# Minibinder substitutions against a winged helix-turn-helix regulator

A phenylalanine on a helix of the target, a winged helix-turn-helix transcriptional regulator from Bacillota, stood out at the binding site, where both helices of a 73-residue minibinder met it. The structures and effects on binding described here were computed, so they are plausible estimates and not measurements.

Target sequence: MENISKLNAAIYRNAQSIMNFKLRDLDIKSGQHDFFYVISKIEGISQKELSEHLYIGKSTTAKAVKSLVENGYVKRVKDQKDKRIYKLYLTDKGKEISFKIEATFLELVSTFSKCLSDKEEEQTLQALKKILNTLHEEKNKINSDID

Starting binder sequence: PVNREEMREVARELARLAEEGERGGVSARILAEAYELMARVFREVAGDPELRREARRVMRLLEEAYREARRRR

Predicted complex (target, then binder):
């Protein structure tokens, strides 16, 4: 029997498969395109802010950023006001590929909206936001209980 | 420095998006974002007259699709 959790996982897997295929010629590991995309849209974002923006844990975010830096797409720069913070920027190599990645994301998003009316898309967006916020709160309770 | 073949592929992808937008399959917001991306490509290919003409053509297609999408709302 279908449920929201199974369907959401299937949607995510299929979207990631499409992204991985379309971007297969780039040195970006499976699942790390989202990190690159956010950095390309918000240059100067901190690693903490990137983790919060994507709702992805700090350890996973650190691994993705490390990979993007090692592959030459992203550079880390210490913040002058708080040297504990690294700001993330695209390198020249990163800027070269950003056009293709941005176009690919736009195509993917358009695929989602093509099969939905404007009303359906808005309702779906709001429902997914509610679910995400609830899950985020539940994760915070788990982390609080460990502390 | 951008890869010319990659920019041609980007232009083709965004032209397809404009065509879908003319048929009502793409939101005005996505078309506006596509226009901004194509405008960045246009600036980056200053030394390639053919590619600049193609980028400008695609920008016009995206603008027309955007206006049509706005009228449907």
């Amino acid at each position: 029997m279908e449920n929201i959790s199974k369907l959401n996982a299937a949607i995510y897997r299929n979207a990631q498969s499409i992204m991985n295929f379309k971007l297969r010629d780039l040195d970006i590991k499976s699942g790390q395109h989202d990190f690159f995309y956010v950095i390309s849209k918000i240059e100067g974002i901190s690693q903490k802010e990137l983790s919060e923006h994507l709702y992805i844990g700090k350890s996973t975010t650190a691994k993705a950023v490390k990979s993007l830096v090692e592959n030459g797409y992203v550079k880390r720069v210490k913040d002058q006001k708080d040297k504990r913070i690294y700001k993330l920027y695209l390198t020249d190599k990163g800027k070269e590929i950003s056009f293709k990645i941005e176009a690919t994301f736009l195509e993917l998003v358009s695929t989602f909206s093509k099969c939905l009316s404007d009303k359906e898309e808005e309702q779906t967006l709001q429902a997914l936001k509610k679910i995400l916020n609830t899950l985020h709160e539940e994760k915070n309770k788990i982390n609080s209980d460990i502390d | 420095p951008v890869n010319r073949e990659e920019m041609r592929e980007v232009a083709r992808e965004l032209a397809r998006l404009a065509e879908e937008g003319e048929r009502g399959g793409v939101s005005a917001r996505i078309l506006a974002e596509a226009y901004e991306l194509m405008a960045r490509v246009f600036r980056e290919v200053a030394g390639d007259p053919e590619l600049r003409r193609e980028a400008r053509r695609v920008m016009r297609l995206l603008e027309e699709a955007y206006r049509e999408a706005r009228r449907r709302r």

That phenylalanine, F99, touched binder M7 and V10 on helix 1 and L37, R40, V41 and E44 on helix 2. Each trial made a substitution in the incumbent, the best design up to that point.

Trial 1. Carrying E44F, the binder formed a weaker predicted interaction than the starting design. Binder E44 had rested against target F99. An aromatic ring might have suited that neighbour, but the variant could not be placed reliably, so its contacts offered no explanation.

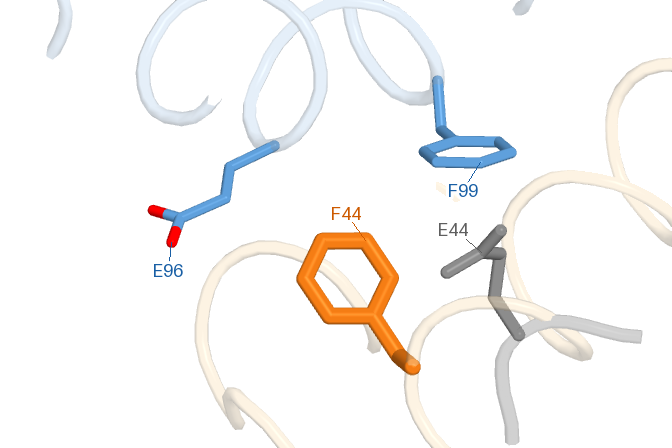
E44F overlaid on the earlier pose, with the old side chain gray, the new one orange and target E96 and F99 blue. Here and below, any dashes link polar atoms that lie close in one sampled model; the text goes by what most predictions agree on, which may be fewer bonds.

Trial 2. The L37H variant's predicted grip was looser than before. Binder L37 had lain against target F99, E102 and A103. The variant's position was uncertain, but a polar ring probably suited this largely nonpolar patch less well than leucine.

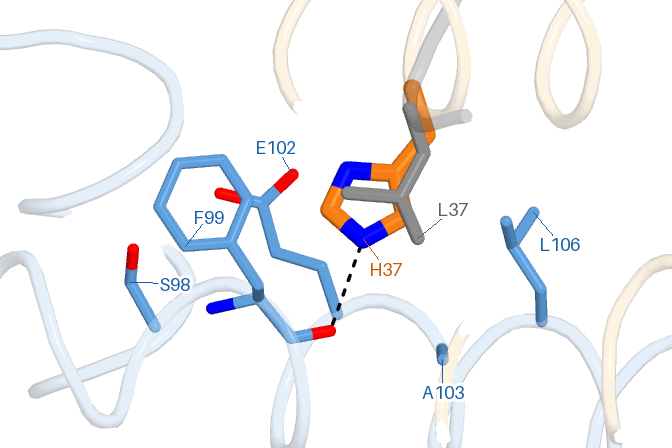
L37H beside target S98, F99, E102, A103 and L106.

Trial 3. For R40F, the computed call was far worse. Binder R40 had both leaned on target F99 and formed a salt bridge with E102. No dependable pose emerged, and losing the charge pair was a likely cause, since phenylalanine could offer only packing.

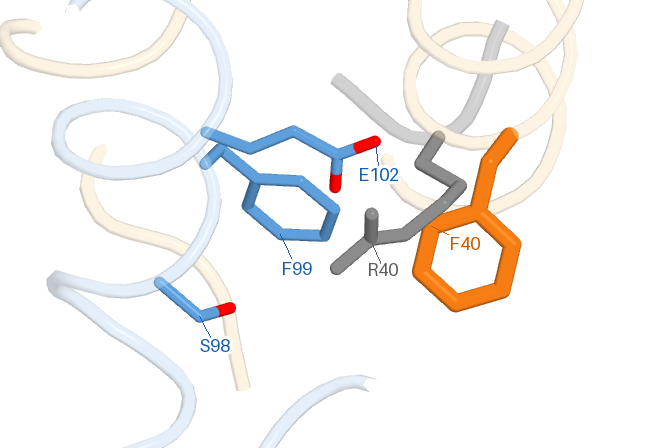
R40F near target S98, F99 and E102.

Trial 4. Following I30W, the binder was expected to bind much less tightly. I30, on binder helix 2, had fitted against target V109 and S110. The variant had no clear placement, and the bulky indole may have been the wrong shape for this spot.

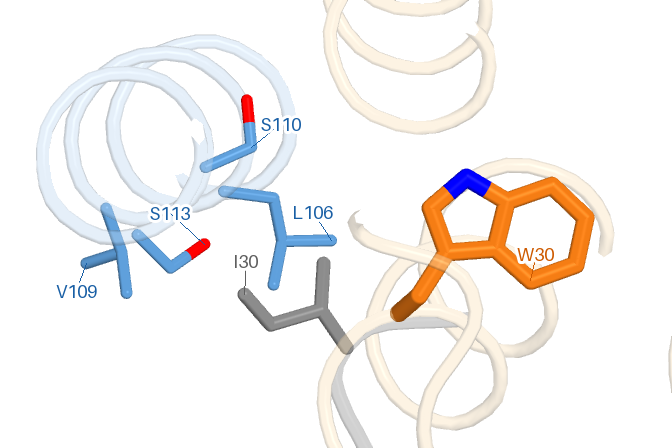
I30W overlaid on the earlier pose, with target L106, V109, S110 and S113.

Trial 5. The change was I30L, and the predicted effect was a looser hold. Whether leucine kept the contacts with target V109 and S110 could not be established. It matches isoleucine in size and hydrophobicity, which suggested that the position of the branch mattered.

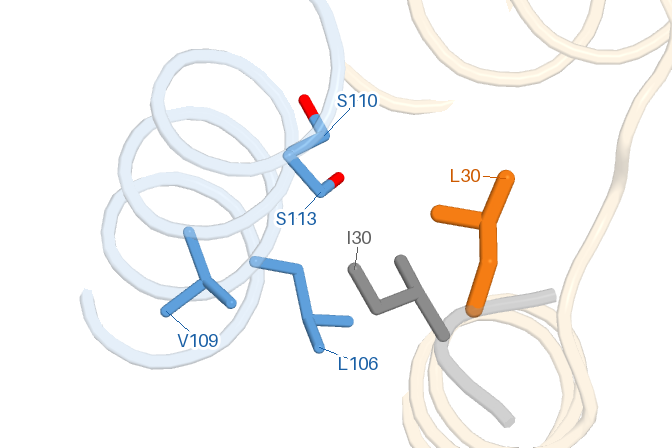
I30L on the earlier pose, beside target L106, V109, S110 and S113.

Trial 6. With A34K, the modelled interaction was far weaker than the incumbent's. A34, on binder helix 2, had only grazed target L106. The new arrangement was unresolved, but a long, charged side chain probably had little room beside that leucine.

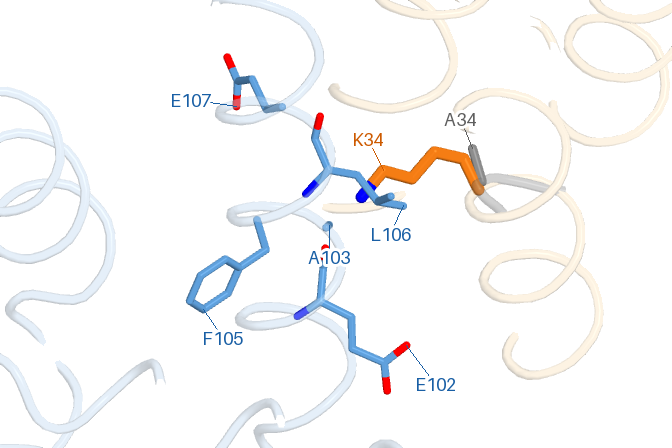
A34K overlaid on the earlier pose, with target E102, A103, F105, L106 and E107.

Trial 7. The E44D variant's computed grip was looser than before. Aspartate kept the charge of binder E44 but was a methylene shorter. It may have offered target F99 less surface to pack against, though the pose was too doubtful to confirm this.

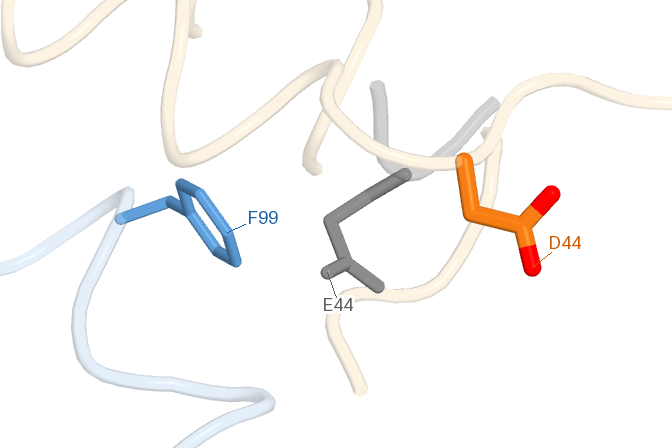
E44D on the earlier pose, next to target F99.

Trial 8. The prediction for V10T was far worse. Binder V10 had nestled among target F99, K100 and A103, whereas the variant found no convincing fit. Threonine has nearly the shape of valine, so the cost of burying its hydroxyl was a plausible reason.

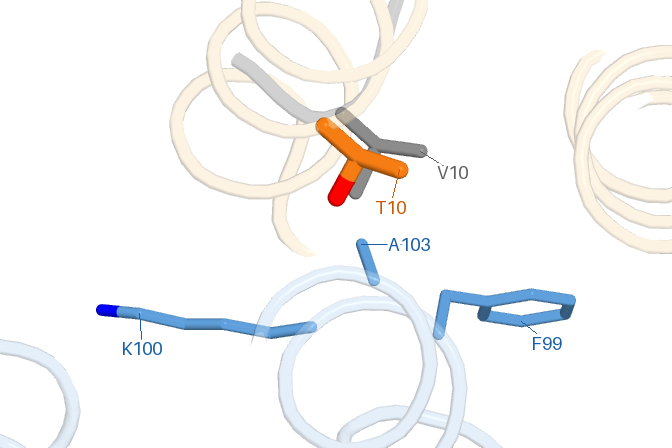
V10T among target F99, K100 and A103.

Trial 9. After R29E, the binder was predicted to bind much less tightly. R29, on binder helix 2, had made only marginal contact with target E121, and the variant's contacts were uncertain. Charges act beyond touching distance, so the reversal may have turned attraction into repulsion.

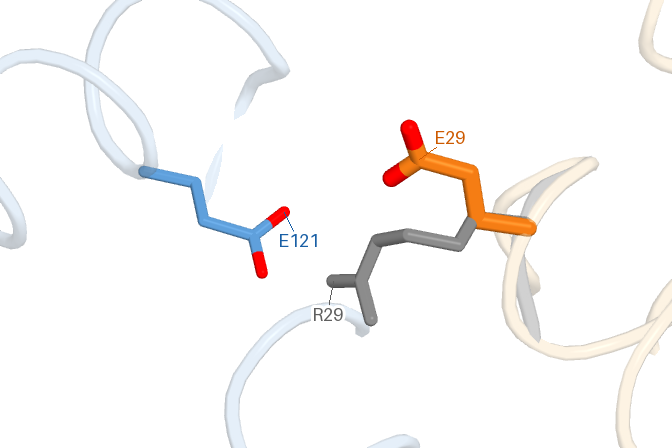
R29E overlaid on the earlier pose, near target E121.

Trial 10. The substitution E6L made the predicted hold much tighter. On binder helix 1, leucine lay against target K100 as glutamate had, and perhaps suited the lysine's hydrocarbon stem better. Elsewhere, binder E9 gained packing against K100, while binder R40 came close to the like charge of target K41. This variant became the incumbent.

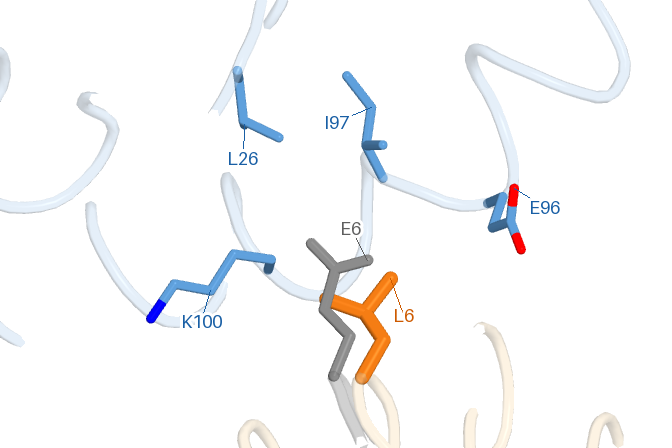
E6L with target L26, E96, I97 and K100.

Trial 11. Carrying L6P, the binder formed a far weaker predicted interaction than the new incumbent. Binder L6 had covered target K100, and the variant lacked a trustworthy pose. Proline probably gave up that packing and may also have distorted helix 1.

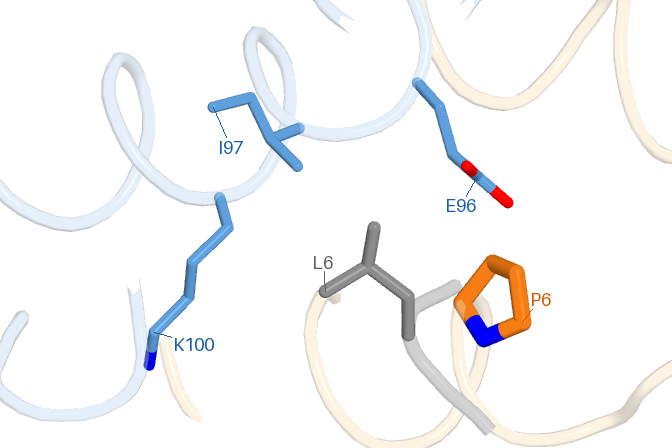
L6P on the earlier pose, with target E96, I97 and K100.

Trial 12. The L37G variant's modelled grip was looser than before. Glycine made no lasting contact where leucine had met target F99, E102 and A103. The backbone of binder N3 gained a hydrogen bond to target E96, and binder E13 gained one to target T104 along with packing on A103. These apparently did not make up for the missing leucine.

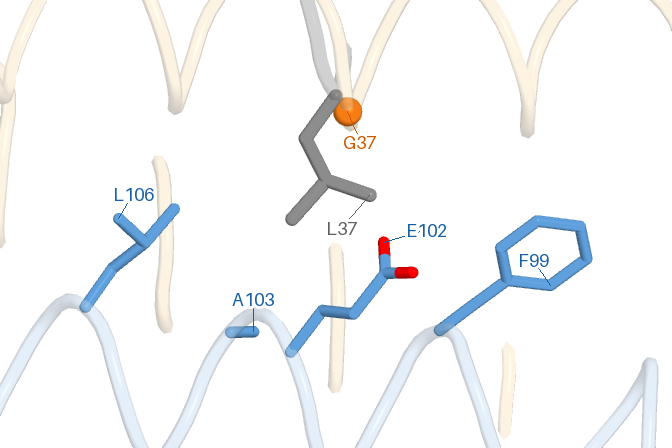
L37G facing target F99, E102, A103 and L106.

Trial 13. For E13W, the computed call was worse. In the incumbent, E13 on helix 1 had packed and formed a salt bridge with target K100, while sitting near the like charge of E107. Tryptophan spread over target K100, A103 and T104, but the salt bridge disappeared, as did the contact of binder loop residue V26 with target S110. Those losses seemed to outweigh the added surface.

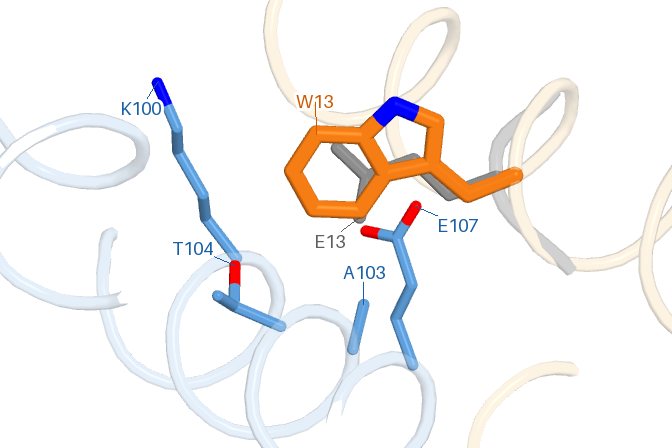
E13W beside target K100, A103, T104 and E107.

Trial 14. Following V10L, the binder was expected to bind far less tightly. No reliable arrangement replaced valine's fit against target F99 and K100. Taken with V10T, this suggested that the position needed a side chain both nonpolar and compact.

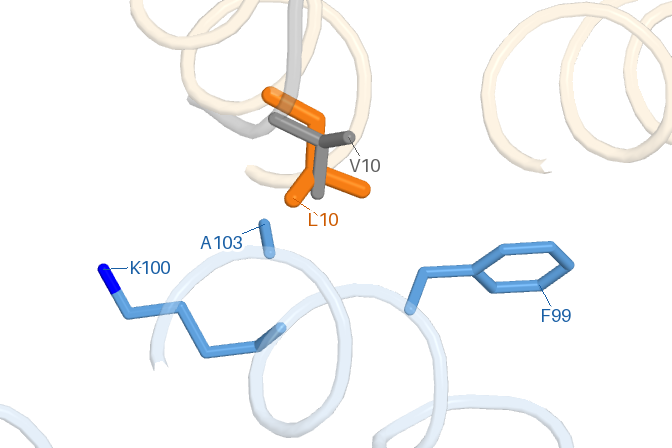
V10L near target F99, K100 and A103.

Trial 15. The change was L17I, and the predicted effect was a tighter hold. L17, on binder helix 1, had merely brushed target L106, E107 and S110. Isoleucine settled against L106 and E107, perhaps because it branches closer to the backbone. Binder E13 also gained packing with target A103 and T104 and a hydrogen bond to T104, while binder I30 lost touch with target V109. The substitution joined E6L in the incumbent.

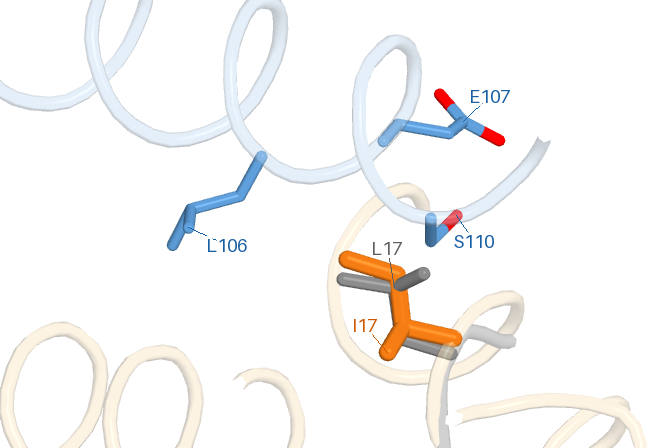
L17I with target L106, E107 and S110.

Trial 16. With E44F, the modelled interaction was stronger than the incumbent's, and the substitution was kept. Glutamate had packed only against target F99, whereas the ring reached D92, K95 and E96 as well. Binder S27 gained a hydrogen bond to target E121, and binder R29 packed against target L125. The same substitution had lost in trial 1, so E6L, L17I or both may have seated the binder in a way that let the ring contribute.

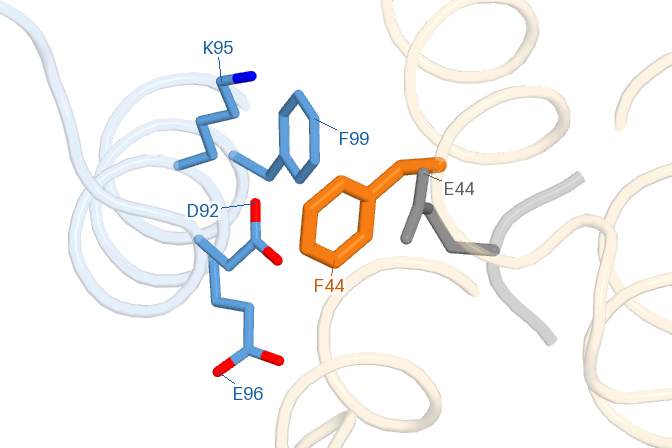
E44F beside target D92, K95, E96 and F99.

The best design overall carried E6L, L17I and E44F. It was predicted to bind far better than the start, with a confidently modelled interface.

Final binder sequence: PVNRELMREVARELARIAEEGERGGVSARILAEAYELMARVFRFVAGDPELRREARRVMRLLEEAYREARRRR

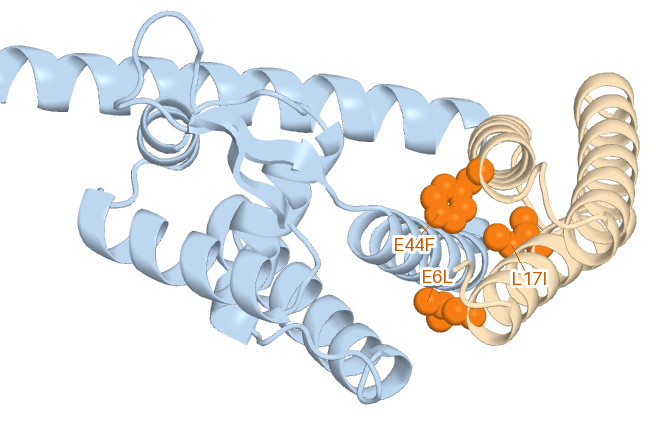
The whole final complex, with the target pale blue, the binder pale orange and the side chains that differ from the start as orange spheres.

In sum, the predictions favored closely fitted nonpolar side chains along the target helix bearing F99. On the binder, that meant leucine at 6 against target K100, compact valine at 10 and leucine at 37 around target F99, and isoleucines at 17 and 30 against target L106 and S110, respectively. Phenylalanine at 44 helped only in the design that already had L6 and I17. Around this core, they favored complementary charges: binder E13 with target K100, binder R40 with target E102, and binder R29 near target E121 and E122.

They disfavored polar or larger side chains at binder position 10, histidine or glycine at 37, a different shape at 30, lysine in place of the small A34, aspartate at 44 and proline at 6. Trading a salt bridge for an aromatic ring at 13 or 40 also weakened predicted binding, as did reversing the charge at 29.